# Redesigning a minibinder for a putative pre-16S rRNA nuclease

The target is a putative pre-16S rRNA nuclease from Pseudomonadota.

Target sequence: MNINKFKNKIIKNKPLLGIDFGEKRIGLALSDSLLMIASPYKIVYSVKEFDAEIQKLDLGGVIVGYPLQMNGEEGEIAKKARAFGDRIYTKFKLPIFLKDERLSSCAVERMMIEEFDLSREKRKKAIDKNAAAFILQGFLDQLSNIKE

Starting binder: MSFEELELLYEFMFELLKIIYRIIKADLSKEEKKELEEEFREILRGFLGKYFGIDEDVTVKIRIMDGEYYIFILIGETIYYVNAEKLLRKLEQ

All structures and binding effects described here are computed, and none has been measured.

## 1. What does K90->V do?

The binder's K90, in helix 3, lies against the target's M36 and hydrogen-bonds to the backbone of neighboring L35.

Prediction: The replacement is tolerated, and the starting design remains the baseline. Valine keeps the M36 contact but cannot make the hydrogen bond, which suggests that bond is dispensable.

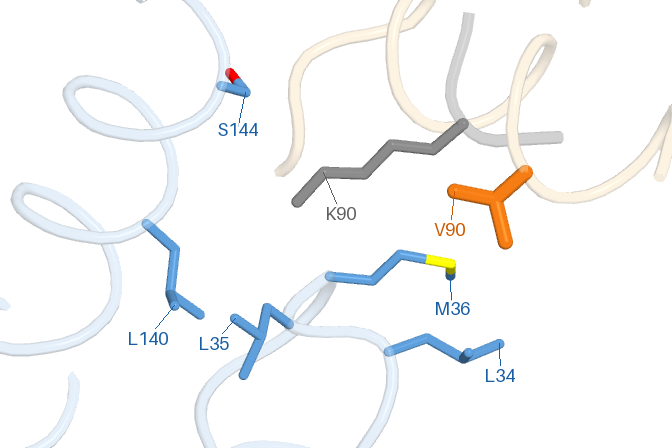
K90->V beside the target's L35 and M36, with the old side chain gray, the new one orange and target residues blue. Only one of the repeated predictions is pictured each time, with dashes for its possible hydrogen bonds; some don't hold up in repeat predictions, and the text doesn't count them.

## 2. How do T78->N and K86->Y fare together?

The binder's T78, in strand 3, touches the target's P40. K86, in helix 3, rests on the target's D141 and S144 and hydrogen-bonds to N145 and the D141 backbone.

Prediction: Binding is essentially unchanged, and neither replacement is kept. N78 still meets P40, while Y86 adds a contact with the target's L140 and swaps lysine's hydrogen bonds for one to the L35 backbone. These gains and losses may balance.

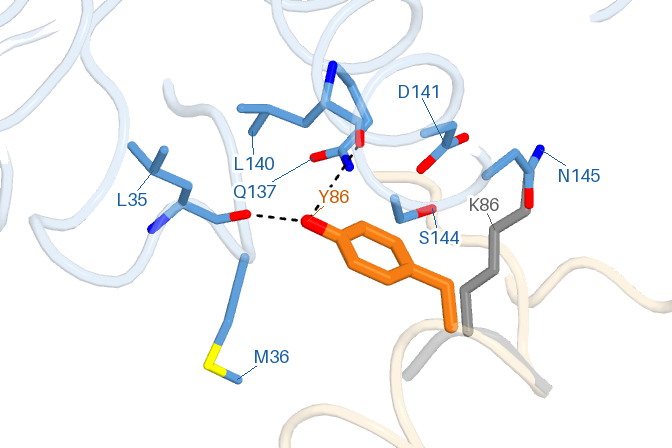
K86->Y near the target's L35, L140, D141, S144 and N145.

## 3. Does Q93->K matter?

Q93, the binder's last residue, has no consistent contact with the target.

Prediction: The variant is computed to be neutral, so the baseline stands. Lysine finds no lasting partner either, probably leaving its charge facing solvent.

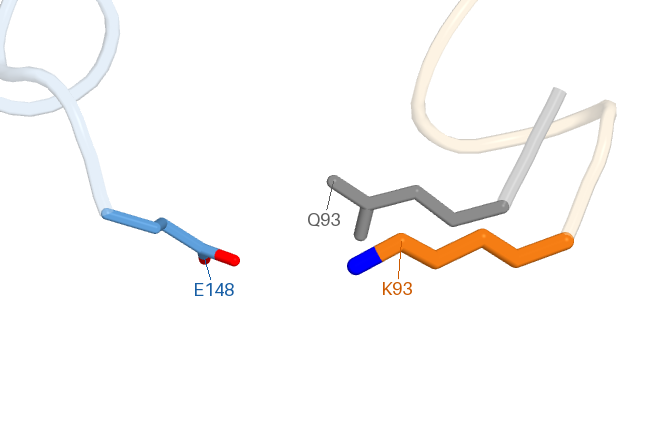
Q93->K, shown with the target's E148.

## 4. What about K86->L?

This variant replaces only the binder's K86, with its hydrogen bonds to the target's D141 and N145.

Prediction: Affinity is expected to stay about level, and lysine remains. Leucine lies against the target's D141, S144 and N145 without hydrogen bonding, so a positive charge seems unnecessary here.

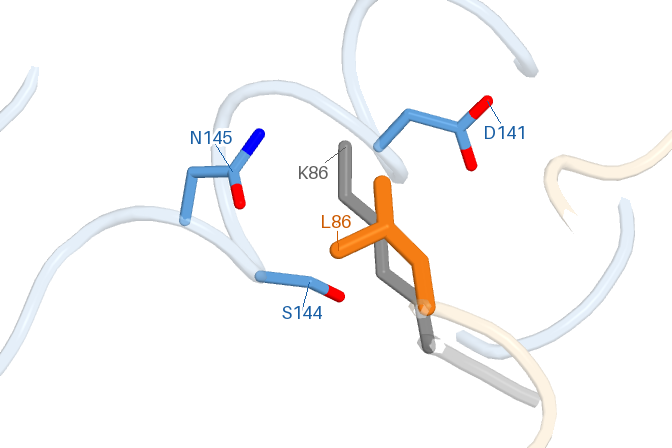
K86->L beside the target's D141, S144 and N145.

## 5. What happens with Y10->T?

The binder's Y10 sits in helix 1 and makes no steady contact with the target.

Prediction: Y10->T is computed to be favorable and enters the baseline. Threonine touches the target's D32 and I37. Along the same binder helix, L6 now reaches the target's S39 and F14 its M36. Removing the bulky ring probably lets helix 1 settle closer.

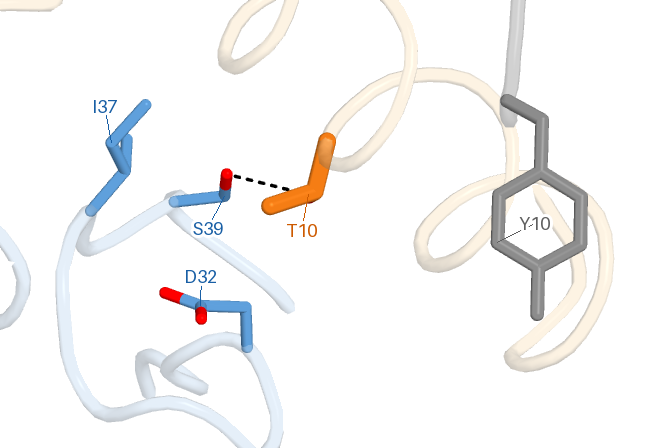
Y10->T near the target's D32, I37 and S39, with the old binder superimposed on the new pose.

## 6. How does T10->V compare?

The binder's T10 rests against the target's D32 and I37. Valine has a similar shape, with a methyl in place of the hydroxyl.

Prediction: The swap is tolerated without a gain, so threonine stays. Valine retains both contacts, and the binder's F14 picks up the target's L34. Compact size appears to matter more here than hydrogen bonding.

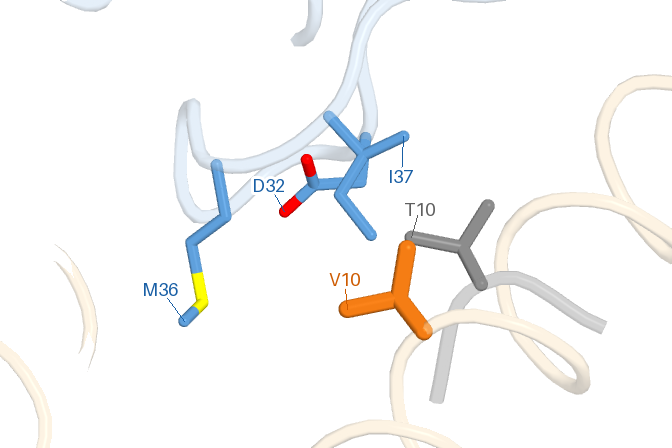
T10->V near the target's D32, M36 and I37, with the old binder superimposed on the new pose.

## 7. What follows from T59->R?

The binder's T59, in strand 1, leans on the target's F116.

Prediction: Binding is stronger, and R59 is carried forward. Arginine keeps the F116 contact and adds a hydrogen bond to that residue's backbone. Its reach may suit the end of this target helix, where backbone carbonyls tend to be exposed. Elsewhere, the binder's F14 and Y80 gain contacts with the target's L34 and A38, which could also contribute.

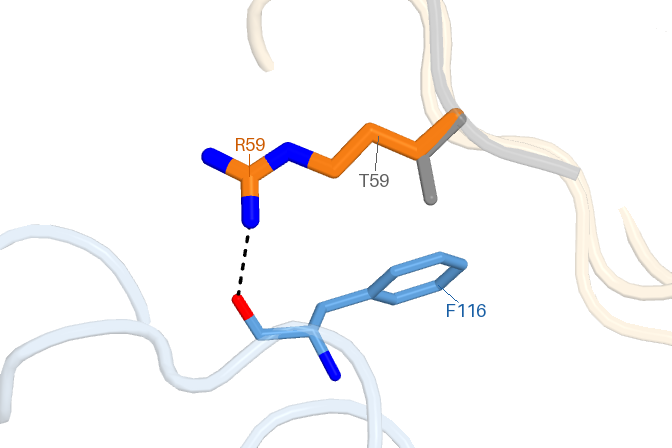
T59->R beside the target's F116.

## 8. What is the effect of E7->T?

The binder's E7, in helix 1, hydrogen-bonds to S33 in a target loop.

Prediction: E7->T is expected to reduce affinity and is set aside. Threonine holds no steady target contact, probably because it is too short to reach S33. The recently gained F14 and Y80 contacts disappear too.

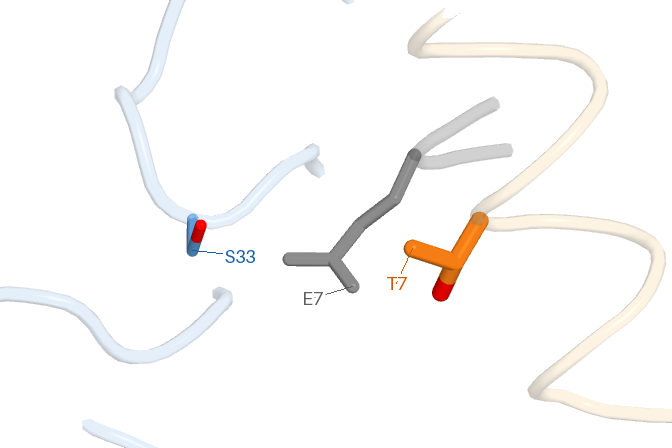
E7->T near the target's S33.

## 9. What do L6->K and Y70->M do as a pair?

The binder's L6, in helix 1, nestles against the target's L30, S31 and S39. Y70, in strand 2, only grazes the target's D141.

Prediction: Binding is much weaker, and the baseline is retained. K6 trades leucine's packing for a hydrogen bond to the target's P40 backbone, and M70 has no stable contact. The binder's F3, T10 and F14 each lose a contact, suggesting that a charge at position 6 unseats helix 1, though the pair cannot be separated.

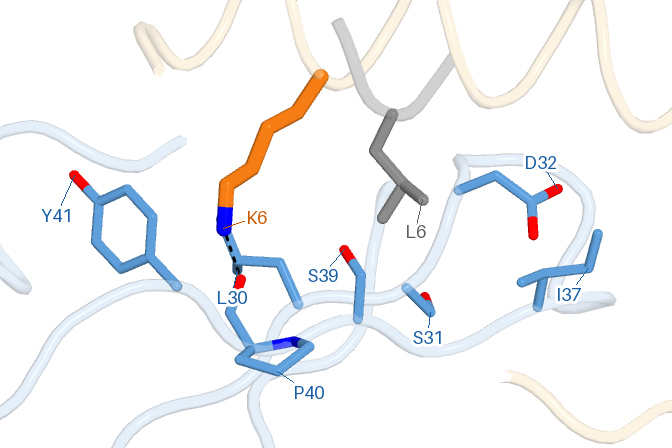
L6->K among the target's L30, S31, S39 and P40.

## 10. Where does K86->N lead?

In the current baseline, the binder's K86 touches the target's S144 and hydrogen-bonds to N145.

Prediction: This replacement is advantageous, and the variant becomes the baseline. Asparagine gives up the N145 bond but touches the target's M36 and S144, while the binder's Y70 gains a hydrogen bond to D141. A shorter polar side chain may make room for that arrangement. Leucine and tyrosine brought no gain, although they appeared on an earlier baseline.

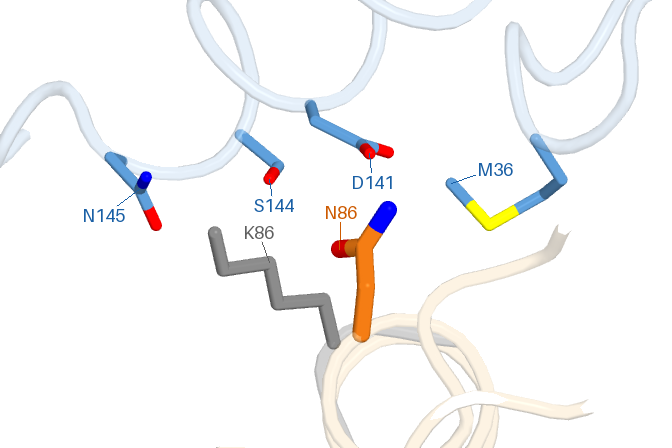
K86->N near the target's M36, D141, S144 and N145.

## 11. How does E7->T combine with K61->R?

The binder's E7 hydrogen-bonds to both the side chain and backbone of the target's S33, close to the like-charged D32. K61, in strand 1, lies across the target's M111, E115 and F116.

Prediction: The combination is computed to be strongly unfavorable and is dropped. T7 merely brushes D32 and S33, and the binder's Y70 loses its bond to D141. R61 leaves M111 but hydrogen-bonds to the E115 backbone. E7->T is the likelier cause, since it was unfavorable alone, but this comparison cannot apportion the loss.

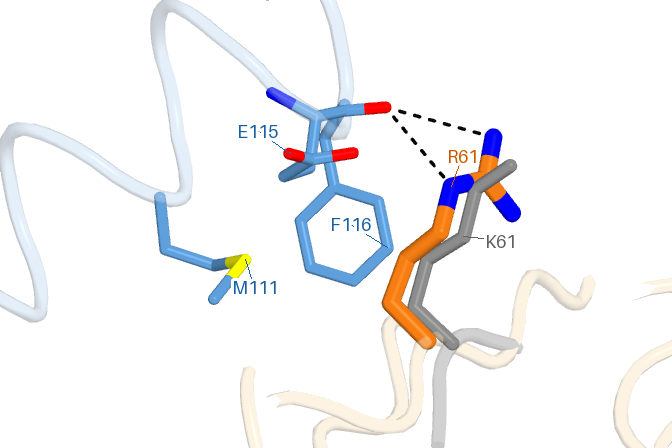
K61->R beside the target's M111, E115 and F116, in the variant with E7->T.

## 12. How does L16->N combine with K61->R?

The binder's L16, in helix 1, has no regular contact with the target. K61 again starts against the target's M111, E115 and F116.

Prediction: Together they are expected to enhance affinity, and both join the baseline. N16 stays clear of the target. R61 touches F116 and forms a salt bridge and a backbone hydrogen bond with E115, while the binder's M65 gains the target's V108. Arginine's pairing with glutamate is a plausible reason, but neither replacement is tested alone.

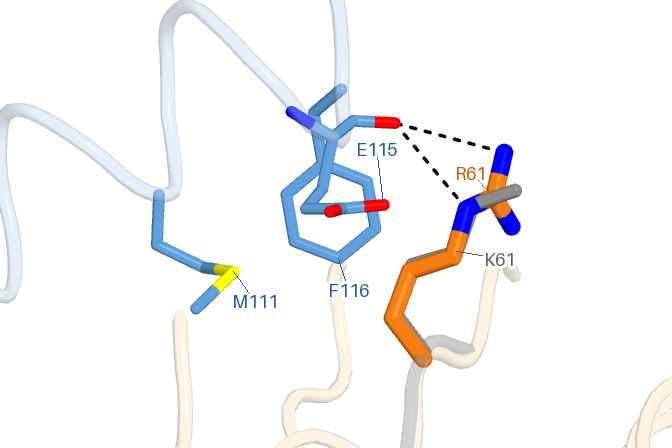
K61->R beside the target's M111, E115 and F116, in the variant with L16->N.

## 13. What changes with R61->Y?

The binder's R61 lies on the target's E115 and F116, holding E115 through a salt bridge and a backbone hydrogen bond.

Prediction: Binding is about the same, and arginine stays. Tyrosine covers both residues without either polar link, and the binder's I79 gains a contact with F116. Packing can apparently substitute for the salt bridge.

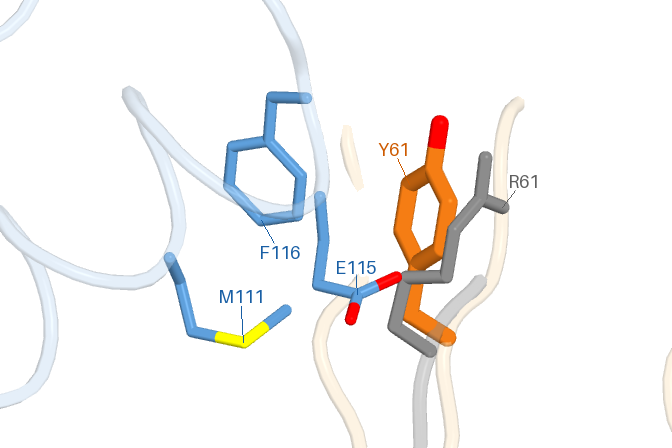
R61->Y beside the target's M111, E115 and F116.

## 14. What comes of E7->N?

The binder's E7 makes its hydrogen bonds to the target's S33 while sitting near the negative D32.

Prediction: E7->N is tolerated but does not displace the baseline. Asparagine preserves both S33 bonds, and removing the charge brings no net benefit. Together with the threonine variants, this suggests that reaching S33 matters more than charge.

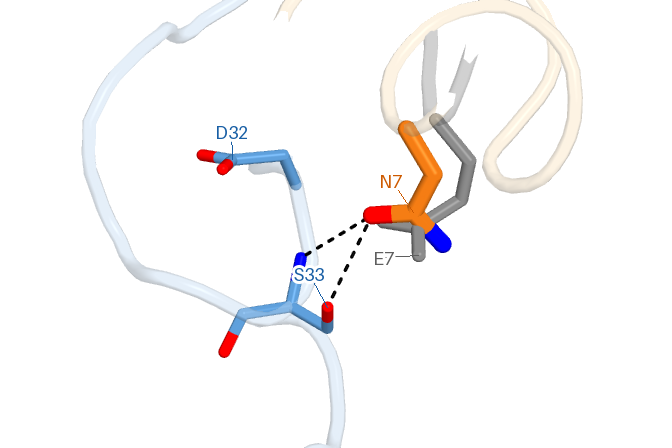
E7->N near the target's D32 and S33.

## 15. How does L74->R behave?

The binder's L74, in strand 2, sits against the target's F116.

Prediction: The effect is computed to be neutral, and leucine is kept. Arginine maintains the contact and extends to the target's L118, but the binder's R59 loses its hydrogen bond to F116. One change may offset the other.

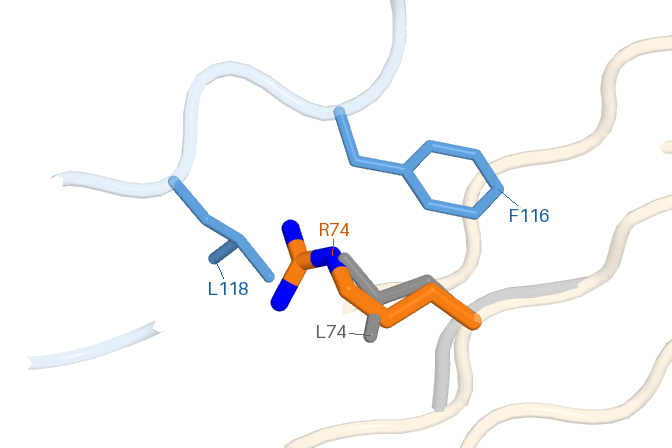
L74->R beside the target's F116 and L118.

## What does this target want from a binder?

The best design is variant 12, which carries Y10->T, L16->N, T59->R, K61->R and K86->N. Its predicted binding is much stronger than the starting design's, with a confidently modelled interface.

Final binder: MSFEELELLTEFMFENLKIIYRIIKADLSKEEKKELEEEFREILRGFLGKYFGIDEDVRVRIRIMDGEYYIFILIGETIYYVNAENLLRKLEQ

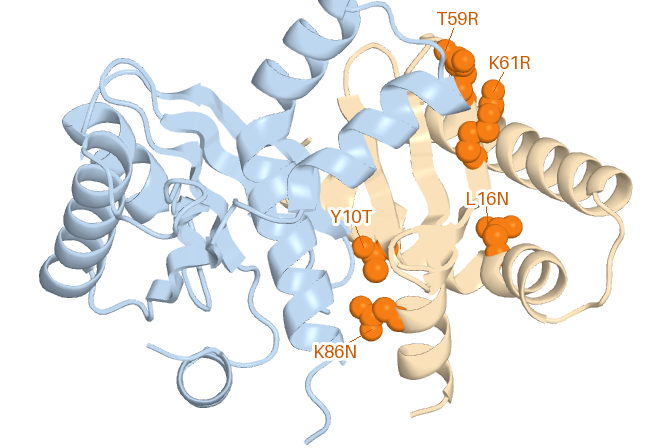
The final complex, with the target pale blue, the binder pale orange and side chains that differ from the start as orange spheres.

Along the target's stretch from L30 to P40, the predictions favor a closely seated helix 1. That means a compact threonine or valine at binder position 10, glutamate or asparagine at 7 to reach the target's S33, and probably leucine at 6.

Around the target's E115 and F116, they favor arginine at binder position 59 and accept arginine or tyrosine at 61. Near the target's M36 and S144, asparagine does best at binder position 86, with the binder's Y70 bonding to D141.

The binder's R63 salt bridge to the target's E115, and the contacts of its F72, I79, Y80 and Y81, also carry the modelled interface, though these positions are never varied.

The predictions argue against bulky tyrosine at position 10, threonine at 7, and L6->K combined with Y70->M. The tested replacements at 74, 90 and 93 offer no expected gain.